Designing a nanobody against a yeast glutaredoxin-like protein

A phenylalanine in a surface loop, with an aspartate right beside it, is the landmark of this binding site on a glutaredoxin-like protein from Saccharomycetales. The binder is a nanobody. Nothing here has been tested at the bench: every structure and every change in binding comes from a model.

The target sequence: MRISQYLLKSVTFYTRPQCGLCGTAKTNLMAAGKTVPFDYKEVNIDEPENKEFYDLYAFDVPVMKFEDGSSEKIVMHRITTEQAIETLNSL

The starting nanobody: QVQLQESGGGLVQAGSSLRLACAATGSNLRFHKQGWYRQAPGKQRGMVAIILSGGSTEYADSVKGRFTISRDNAKNTVYLQMNSLKPEDTATYYCHALIYESNSWLNPVKEYWGQGTQVTVSS

Structure prediction before any mutation:
């Protein structure tokens, strides 16, 4: 059912305080949410509890993990609103 | 479907060397990042070594000067040469890759992990 697919989509936004690209990427991603709704989670990789994600993504932030329960796609560094919509729809 | 297969683990004495290999199944794979992570029992998985698409490498401080990551693009294989092994290096070693879904560097990537290979270093 199409409604259940939209309700299952999520984006985890991996970020850190000294991240020049993160503000623009977040703005563009949130604008895409007005067209294709998703559950938003933010992870500050510099927090001690998030060391695993620091080790994975510190050189790639912002990292945006798009998921729908069975599929995932990861976009890094930059994203436009159109690219975010396309990624959400391609899940 | 892309799968990562590790090999080369084992039980060795301190001071020995091992070479791990991670082969990715598939054709025309374009890697954003490949690397090795390790996990000892009761610990979080931590970075050991990574290699980026441009060839730049990074190492955990605990392995600098002893471990070397390298890549054979023709074989879709990444290697970890581990010299001067210490008991503290004992762990399950996991291959990790971020692989582009198309020929464009701007397209989304997918994240893959191997099943792990055990390295045990006795004193």
């Amino acid at each position: 059912m199409r409604i259940s697919q939209y309700l299952l989509k999520s984006v985890t936004f991996y970020t850190r305080p000294q991240c020049g690209l993160c503000g623009t990427a977040k703005t563009n991603l949130m604008a895409a949410g007005k067209t294709v709704p998703f559950d938003y989670k933010e992870v500050n990789i510099d927090e001690p509890e998030n060391k695993e994600f620091y080790d994975l993504y510190a050189f790639d932030v912002p990292v945006m993990k798009f998921e729908d329960g069975s599929s995932e796609k990861i976009v890094m560094h930059r994203i436009t609103t159109e690219q975010a919509i396309e990624t959400l729809n391609s899940l | 479907q892309v799968q990562l297969q590790e090999s080369g683990g084992g039980l060795v004495q301190a001071g020995s060397s091992l070479r791990l290999a991670c082969a990715a199944t598939g054709s025309n794979l374009r890697f954003h990042k490949q690397g090795w992570y390790r996990q000892a029992p009761g610990k979080q998985r931590g970075m050991v070594a990574i290699i980026l698409s441009g060839g730049s490498t990074e190492y955990a401080d605990s392995v600098k000067g002893r471990f070397t990551i390298s890549r054979d693009n023709a074989k879709n294989t990444v290697y970890l040469q581990m010299n001067s092994l210490k008991p503290e290096d004992t762990a399950t070693y996991y291959c990790h890759a971020l692989i582009y879904e198309s020929n464009s560097w701007l397209n989304p990537v997918k994240e893959y992990w191997g099943q792990g290979t055990q390295v045990t270093v006795s004193s």

Numbering runs sequentially along each chain, without an antibody scheme. At the start, the nanobody's CDR1 meets target Asp60, CDR2 rests on Phe59, the framework covers Asp55 and Leu56, and CDR3 lies along the strand from Lys73 to Met76. Each round mutates the best design so far, called the parent.

What does E58K+L98F do? Binder Glu58, in CDR2, lies against target Phe59, while Leu98, in CDR3, only grazes target Ile74 and Met76. The pair is predicted to diminish binding and is dropped. Lys58 still meets Phe59, and Phe98 presses on target Tyr57, Ile74 and Met76, but binder Glu111 loses its hydrogen bond to Tyr57. The ring may crowd its neighbors, though the charge reversal could also contribute.

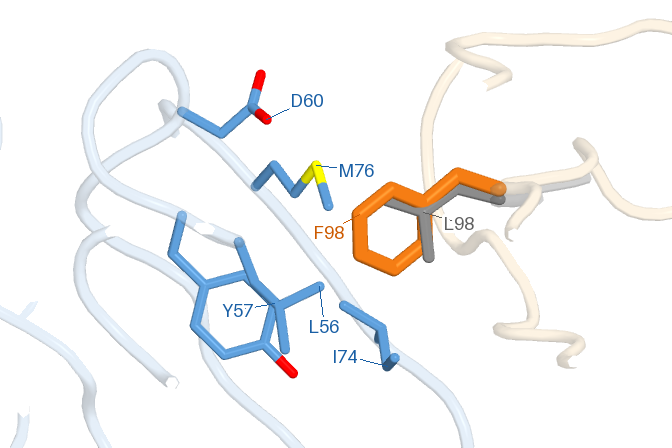
L98F, with the old side chain in gray, the new one in orange, and target residues including Tyr57, Ile74 and Met76 in blue. In every panel, a dashed line is a polar contact in that particular model; the text follows the consensus of the predictions, so the two can differ.

How about L98E+V109T? Alongside the lightly engaged Leu98, this changes CDR3's Val109, which pairs its backbone with target Ile74 and nestles against Ile74 and Met76. The round is predicted to diminish binding greatly, so the parent stays. The model cannot place the variant reliably, leaving no contacts to read. A charge and a hydroxyl may be costly to bury against this nonpolar patch.

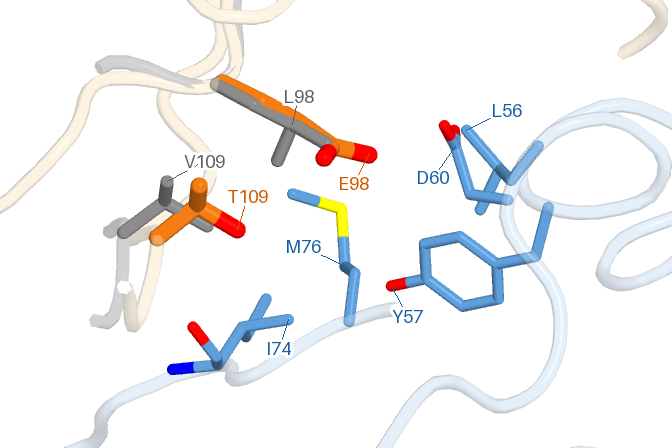
L98E+V109T laid onto the parent's pose, near target Tyr57, Ile74 and Met76.

What follows from E58Y+P108E, where Glu58 rests on target Phe59 and CDR3's Pro108 on target Lys73? These mutations are predicted to boost binding greatly, and both enter the parent. Tyr58 lies against Phe59, and Glu108 forms a salt bridge with Lys73, which binder Glu101 gives up. Binder Asn107 also gains a backbone hydrogen bond with target Met76. Removing proline plausibly lets CDR3 follow the target strand further, and an aromatic partner should suit Phe59, but neither mutation can be credited alone.

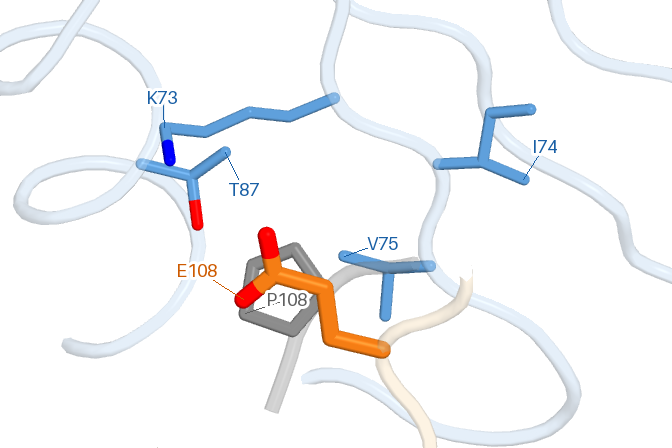
P108E beside target Lys73, Ile74, Val75 and Thr87.

Asn107 now holds target Met76 through its backbone, so what does N107L change? It is predicted to diminish binding, and asparagine stays. Leu107 keeps the backbone bond and adds contact with target His77, so the contacts alone do not explain the result. Perhaps this position prefers a small polar side chain.

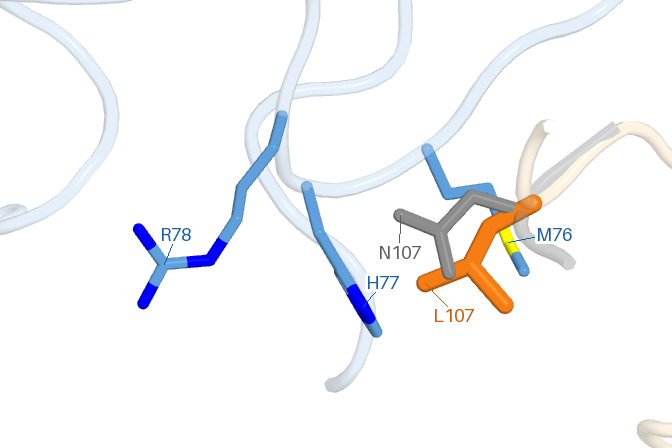
N107L next to target Met76, His77 and Arg78.

What should we expect of V109S+E111R? Val109 sits on target Ile74 and Met76. Glu111, further along CDR3, hydrogen-bonds to target Tyr57 and forms a salt bridge with Lys65, but also lies near the like charge of Glu72. The combination is predicted to diminish binding severely and is set aside. No dependable arrangement of the complex emerges. Arginine may be repelled by Lys65, and serine offers less nonpolar surface than valine; either could be responsible.

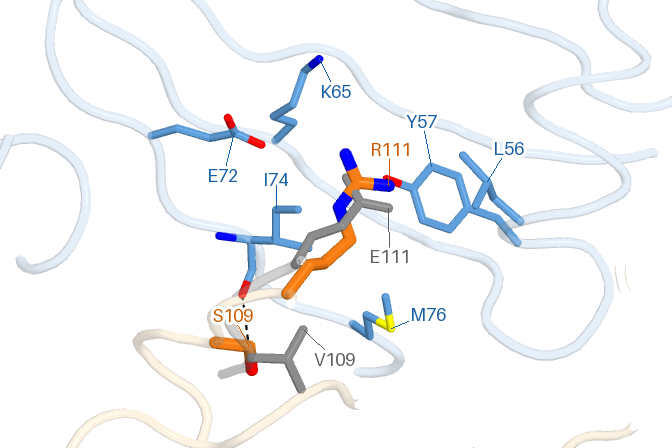
V109S+E111R among target Tyr57, Lys65, Glu72, Ile74 and Met76.

What does L98H do by itself? In this parent, Leu98 just brushes target Asp60 and Met76. Histidine is predicted to diminish binding sharply and is not kept. It makes fuller contact, with target Tyr57 and Met76, but a rigid, polar ring may fit poorly where a nonpolar chain sat. Closer contact need not be favorable contact.

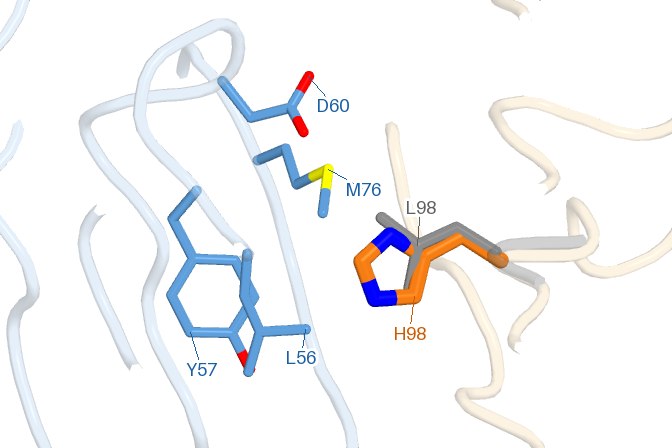
L98H near target Leu56, Tyr57, Asp60 and Met76.

And L98M+N107D, which replaces that same leucine along with the asparagine bonded to the backbone of target Met76? This pair is predicted to boost binding, and the variant becomes the parent. Met98 only skims target Tyr57, Asp60 and Met76. Asp107 keeps the backbone bond, settles against Met76 and His77, and hydrogen-bonds to that histidine, while binder Glu111 gains contact with Tyr57. A carboxylate is a natural partner for histidine, and flexible methionine may fit without crowding, though their shares cannot be separated.

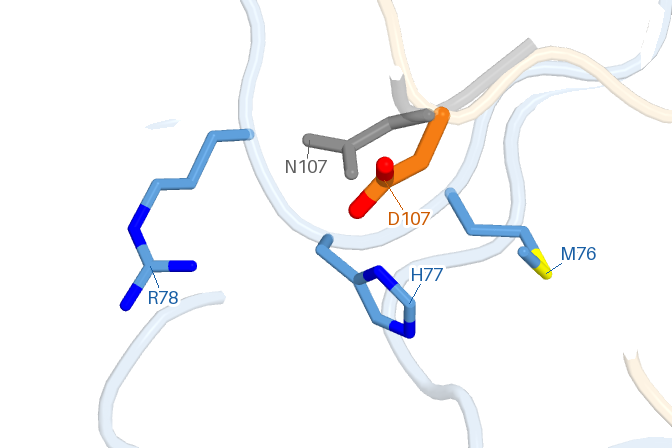
N107D alongside target Met76, His77 and Arg78.

Where does Y58V+D107T lead? Tyr58 leans on target Phe59, and Asp107 engages target Met76 and His77. The exchange is predicted to diminish binding, so neither mutation is retained. Val58 still reaches Phe59 and Thr107 still holds Met76, but the His77 contacts disappear, and binder Glu108 slips off target Val75. The missing hydrogen bond and a smaller surface against Phe59 are both plausible costs.

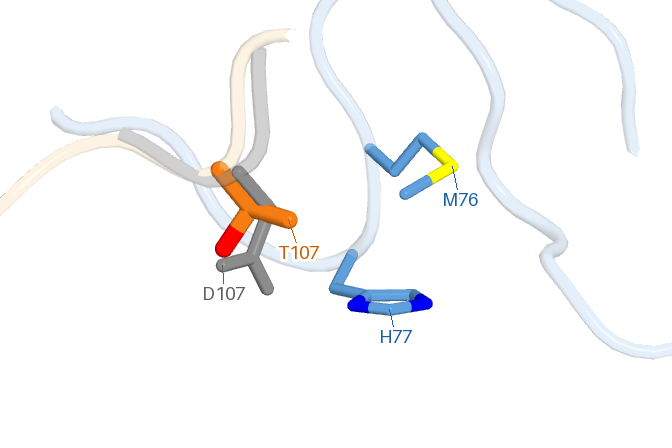
D107T with target Met76 and His77.

What if the same positions, facing the same target residues, receive Y58E+D107W? The result is predicted to diminish binding markedly, and the parent stands. The nanobody adopts a different pose, in which Glu58 has no lasting contact. Trp107 spreads across target Ile74 through His77, its backbone now paired with Ile74 instead of Met76. The bulky ring may be pushing CDR3 out of register with the strand.

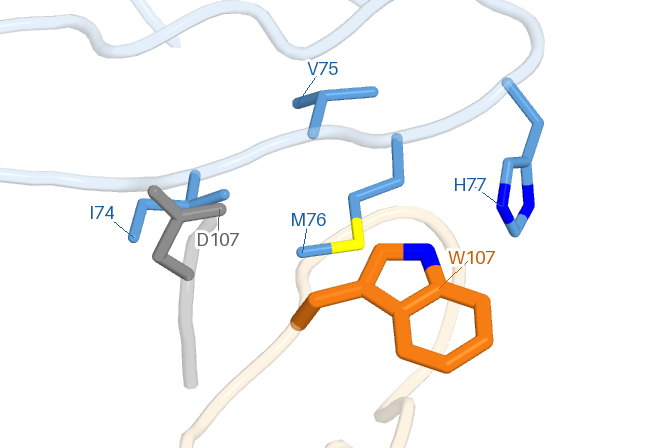
D107W, with the parent laid onto the new pose, by target Ile74, Val75, Met76 and His77.

How does Y58R+D107L fare, again replacing the partners of target Phe59 and His77? It is predicted to diminish binding and is discarded. Arg58 lies on Phe59, and Leu107 keeps the backbone bond to target Met76 and touches His77, but cannot hydrogen-bond to its ring. Binder Glu108 again loses target Val75. This agrees with a polar preference at 107, although the arginine may share the blame.

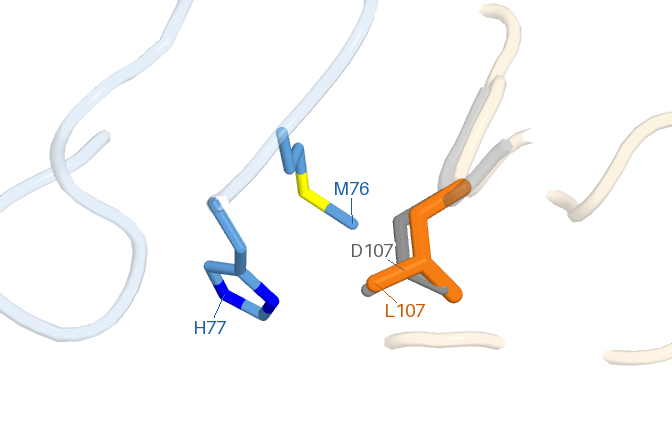
D107L beside target Met76 and His77.

What happens with K33T+L106H? Lys33, in CDR1, forms a salt bridge with target Asp60 and a hydrogen bond to the backbone of Leu56. Leu106, in CDR3, rests on target Val75 and Gln83. Together the mutations are predicted to diminish binding greatly, and they go no further. The nanobody sits differently, with Thr33 grazing target Ala31 and His106 finding no regular partner. Losing a charged anchor and a nonpolar contact at once probably unseats it.

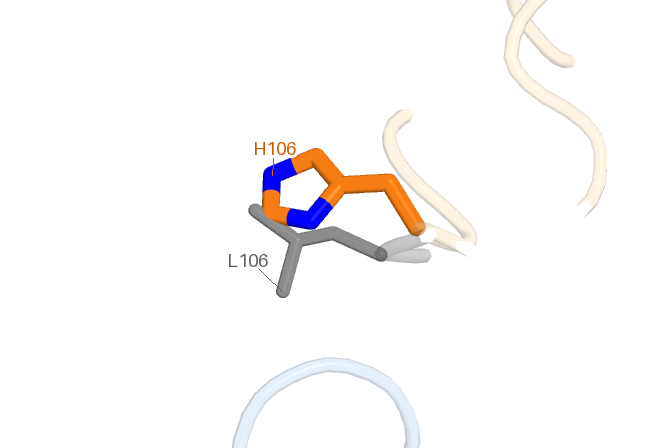
L106H, with the parent laid onto the new pose and no target residue near enough to draw.

Tyr100 in CDR3 only brushes target Met76, while Glu108 pairs with target Lys73 and touches Val75, so what comes of Y100Q+E108I? The round is predicted to diminish binding, leaving the parent in place. Gln100 makes no consistent contact, and Ile108 merely skirts target Ile74 and Val75. The lost salt bridge is a likely cause, though it is not tested alone.

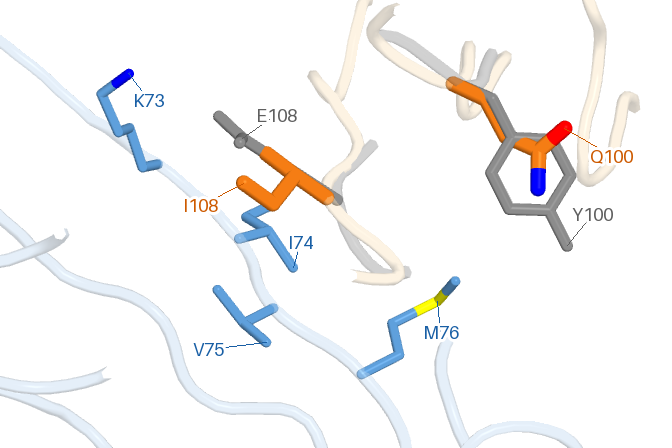
Y100Q+E108I along target Lys73, Ile74, Val75 and Met76.

What does L106V do to the contact between Leu106 and target Val75 and Gln83? It is predicted to leave binding essentially unchanged, and the parent keeps leucine. Val106 reaches both of those residues, which suggests that a shorter nonpolar side chain can do the same job.

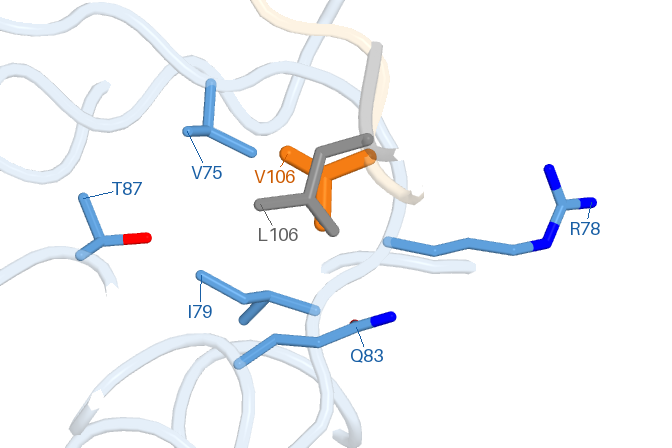
L106V near target Val75, Ile79 and Gln83.

What about H32T? His32, in CDR1, hydrogen-bonds to target Asp60 and lies against both Asp60 and Met76. This single mutation is predicted to diminish binding steeply, so histidine remains. Thr32 retains only Met76, and although binder Met98 gains contact with target Tyr57, binder Leu106 and Glu108 both come away from target Val75. Threonine is probably too short to span the loop and the strand as histidine does.

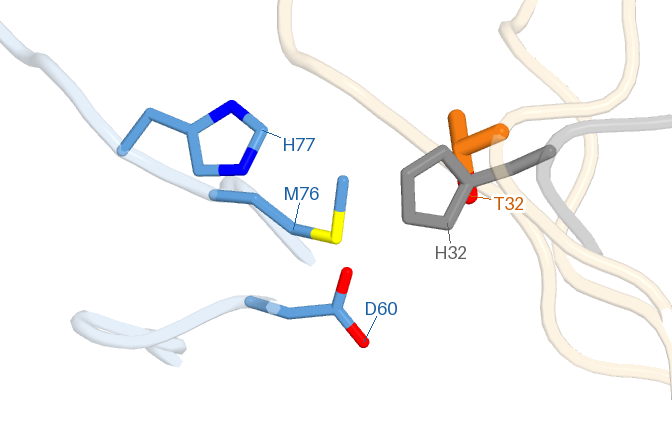
H32T with target Asp60, Met76 and His77.

Leu52, in CDR2, has no stable contact with the target, so what does L52Y bring? Tyrosine is predicted to boost binding and joins the parent. It lies against target Phe59 and Asp60 and hydrogen-bonds to the aspartate, while binder Ile50 loses its contact with Phe59. The longer side chain seems to close a gap, offering a ring to one residue and a hydroxyl to the next.

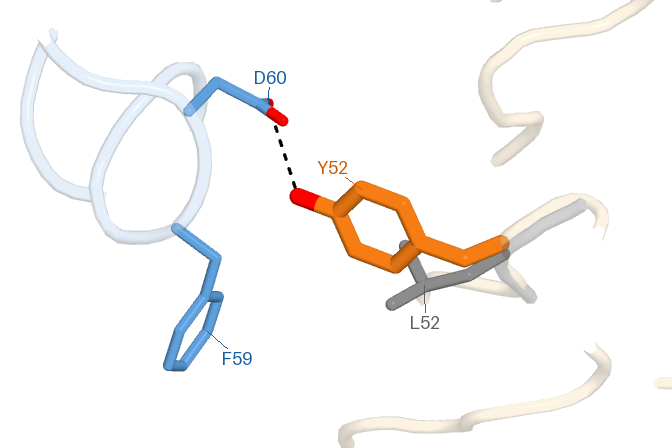
L52Y next to target Phe59 and Asp60.

How does Y52D+E111D turn out? Tyr52 has the contacts just described, and Glu111 engages target Tyr57, Ile74 and Lys65. The two aspartates are predicted to diminish binding heavily and are rejected. Asp52 makes no lasting contact. Asp111 keeps the hydrogen bond to Tyr57 but loses the salt bridge and its packing, and binder Leu106 leaves target Ile79. Shorter reach may hurt at both positions, and target Asp60 may also repel an acid at 52.

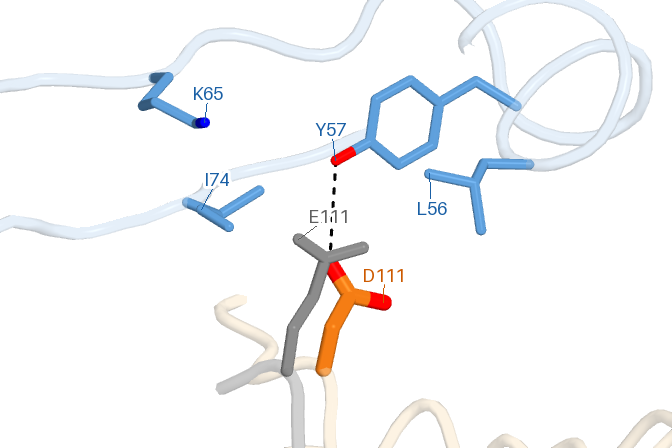
E111D among target Leu56, Tyr57, Lys65 and Ile74.

What is the effect of D107G+V109R, where Asp107 and Val109 pair their backbones with target Met76 and Ile74 respectively? It is predicted to diminish binding by a wide margin, and the parent is unchanged. Gly107 loses Met76 and His77 and only grazes Ile74. Arg109 keeps its backbone bond and touches Met76, but no longer nestles against Ile74. Binder Lys110 and Glu111 pick up target Glu72, while some packing on target Asp60, Val75 and Ile79 is lost. Flexible glycine and a long charged side chain may together let CDR3 slide.

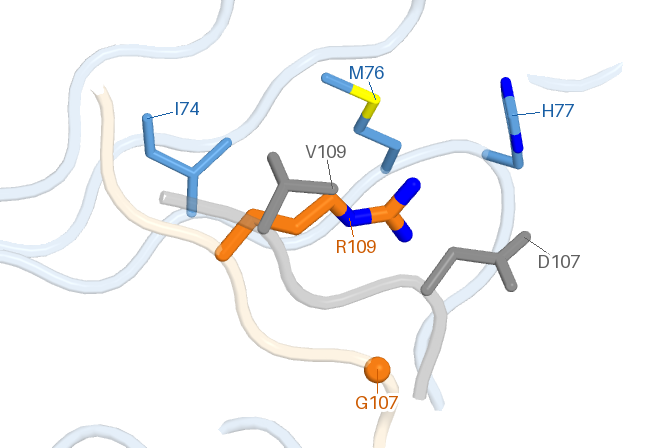
D107G+V109R near target Ile74, Met76 and His77.

And what of H32Y+E108I? His32 spans target Asp60 and Met76, and Glu108 holds target Lys73 and Val75. These mutations are predicted to diminish binding and are not adopted. Tyr32 keeps the histidine's contacts and adds packing and a hydrogen bond with target His77. Ile108, however, has no salt bridge, and binder Glu111 no longer lies against target Tyr57. Both rounds containing E108I lose ground, which points toward that mutation and leaves the value of Tyr32 open.

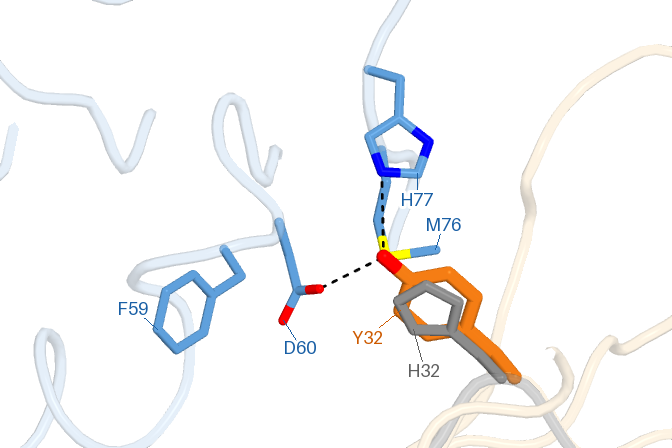
H32Y beside target Phe59, Asp60, Met76 and His77.

The best design overall carries L52Y+E58Y+L98M+N107D+P108E. Its modelled interface is a confident one, and these mutations are predicted to boost binding greatly over the start.

The final nanobody: QVQLQESGGGLVQAGSSLRLACAATGSNLRFHKQGWYRQAPGKQRGMVAIIYSGGSTYYADSVKGRFTISRDNAKNTVYLQMNSLKPEDTATYYCHAMIYESNSWLDEVKEYWGQGTQVTVSS

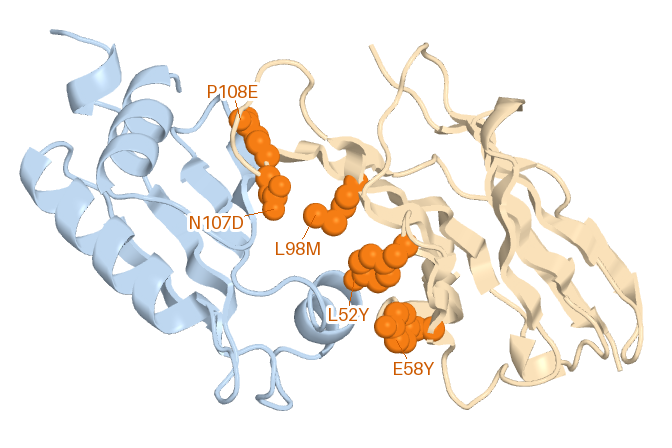
The whole final complex, with the target in pale blue, the binder in pale orange, and side chains that differ from the start as orange spheres.

So what does this target want from a binder? Around target Phe59 and Asp60, the predictions favor aromatic rings and hydrogen-bond donors: tyrosines at binder positions 52 and 58, with His32 and Lys33 reaching the aspartate. Single mutations support Tyr52 and His32 directly, while the evidence for the other two comes from pairs. Binder Tyr37, Met47, His96 and Trp113 cover target Asp55 and Leu56, but no round tests them.

Along the target strand, the predictions favor a CDR3 whose backbone pairs with Ile74 and Met76 and whose side chains match their neighbors. That means leucine or valine at 106, aspartate at 107 for target His77, glutamate at 108 for Lys73, valine at 109 for Ile74 and Met76, and a glutamate at 111 long enough to reach Lys65. Position 98 does best with a flexible nonpolar chain. The designs that fare worse in the model put rings or a charge at 98, bulky nonpolar residues at 107 or polar ones at 109, shorten the partners of Asp60, or give up the salt bridges.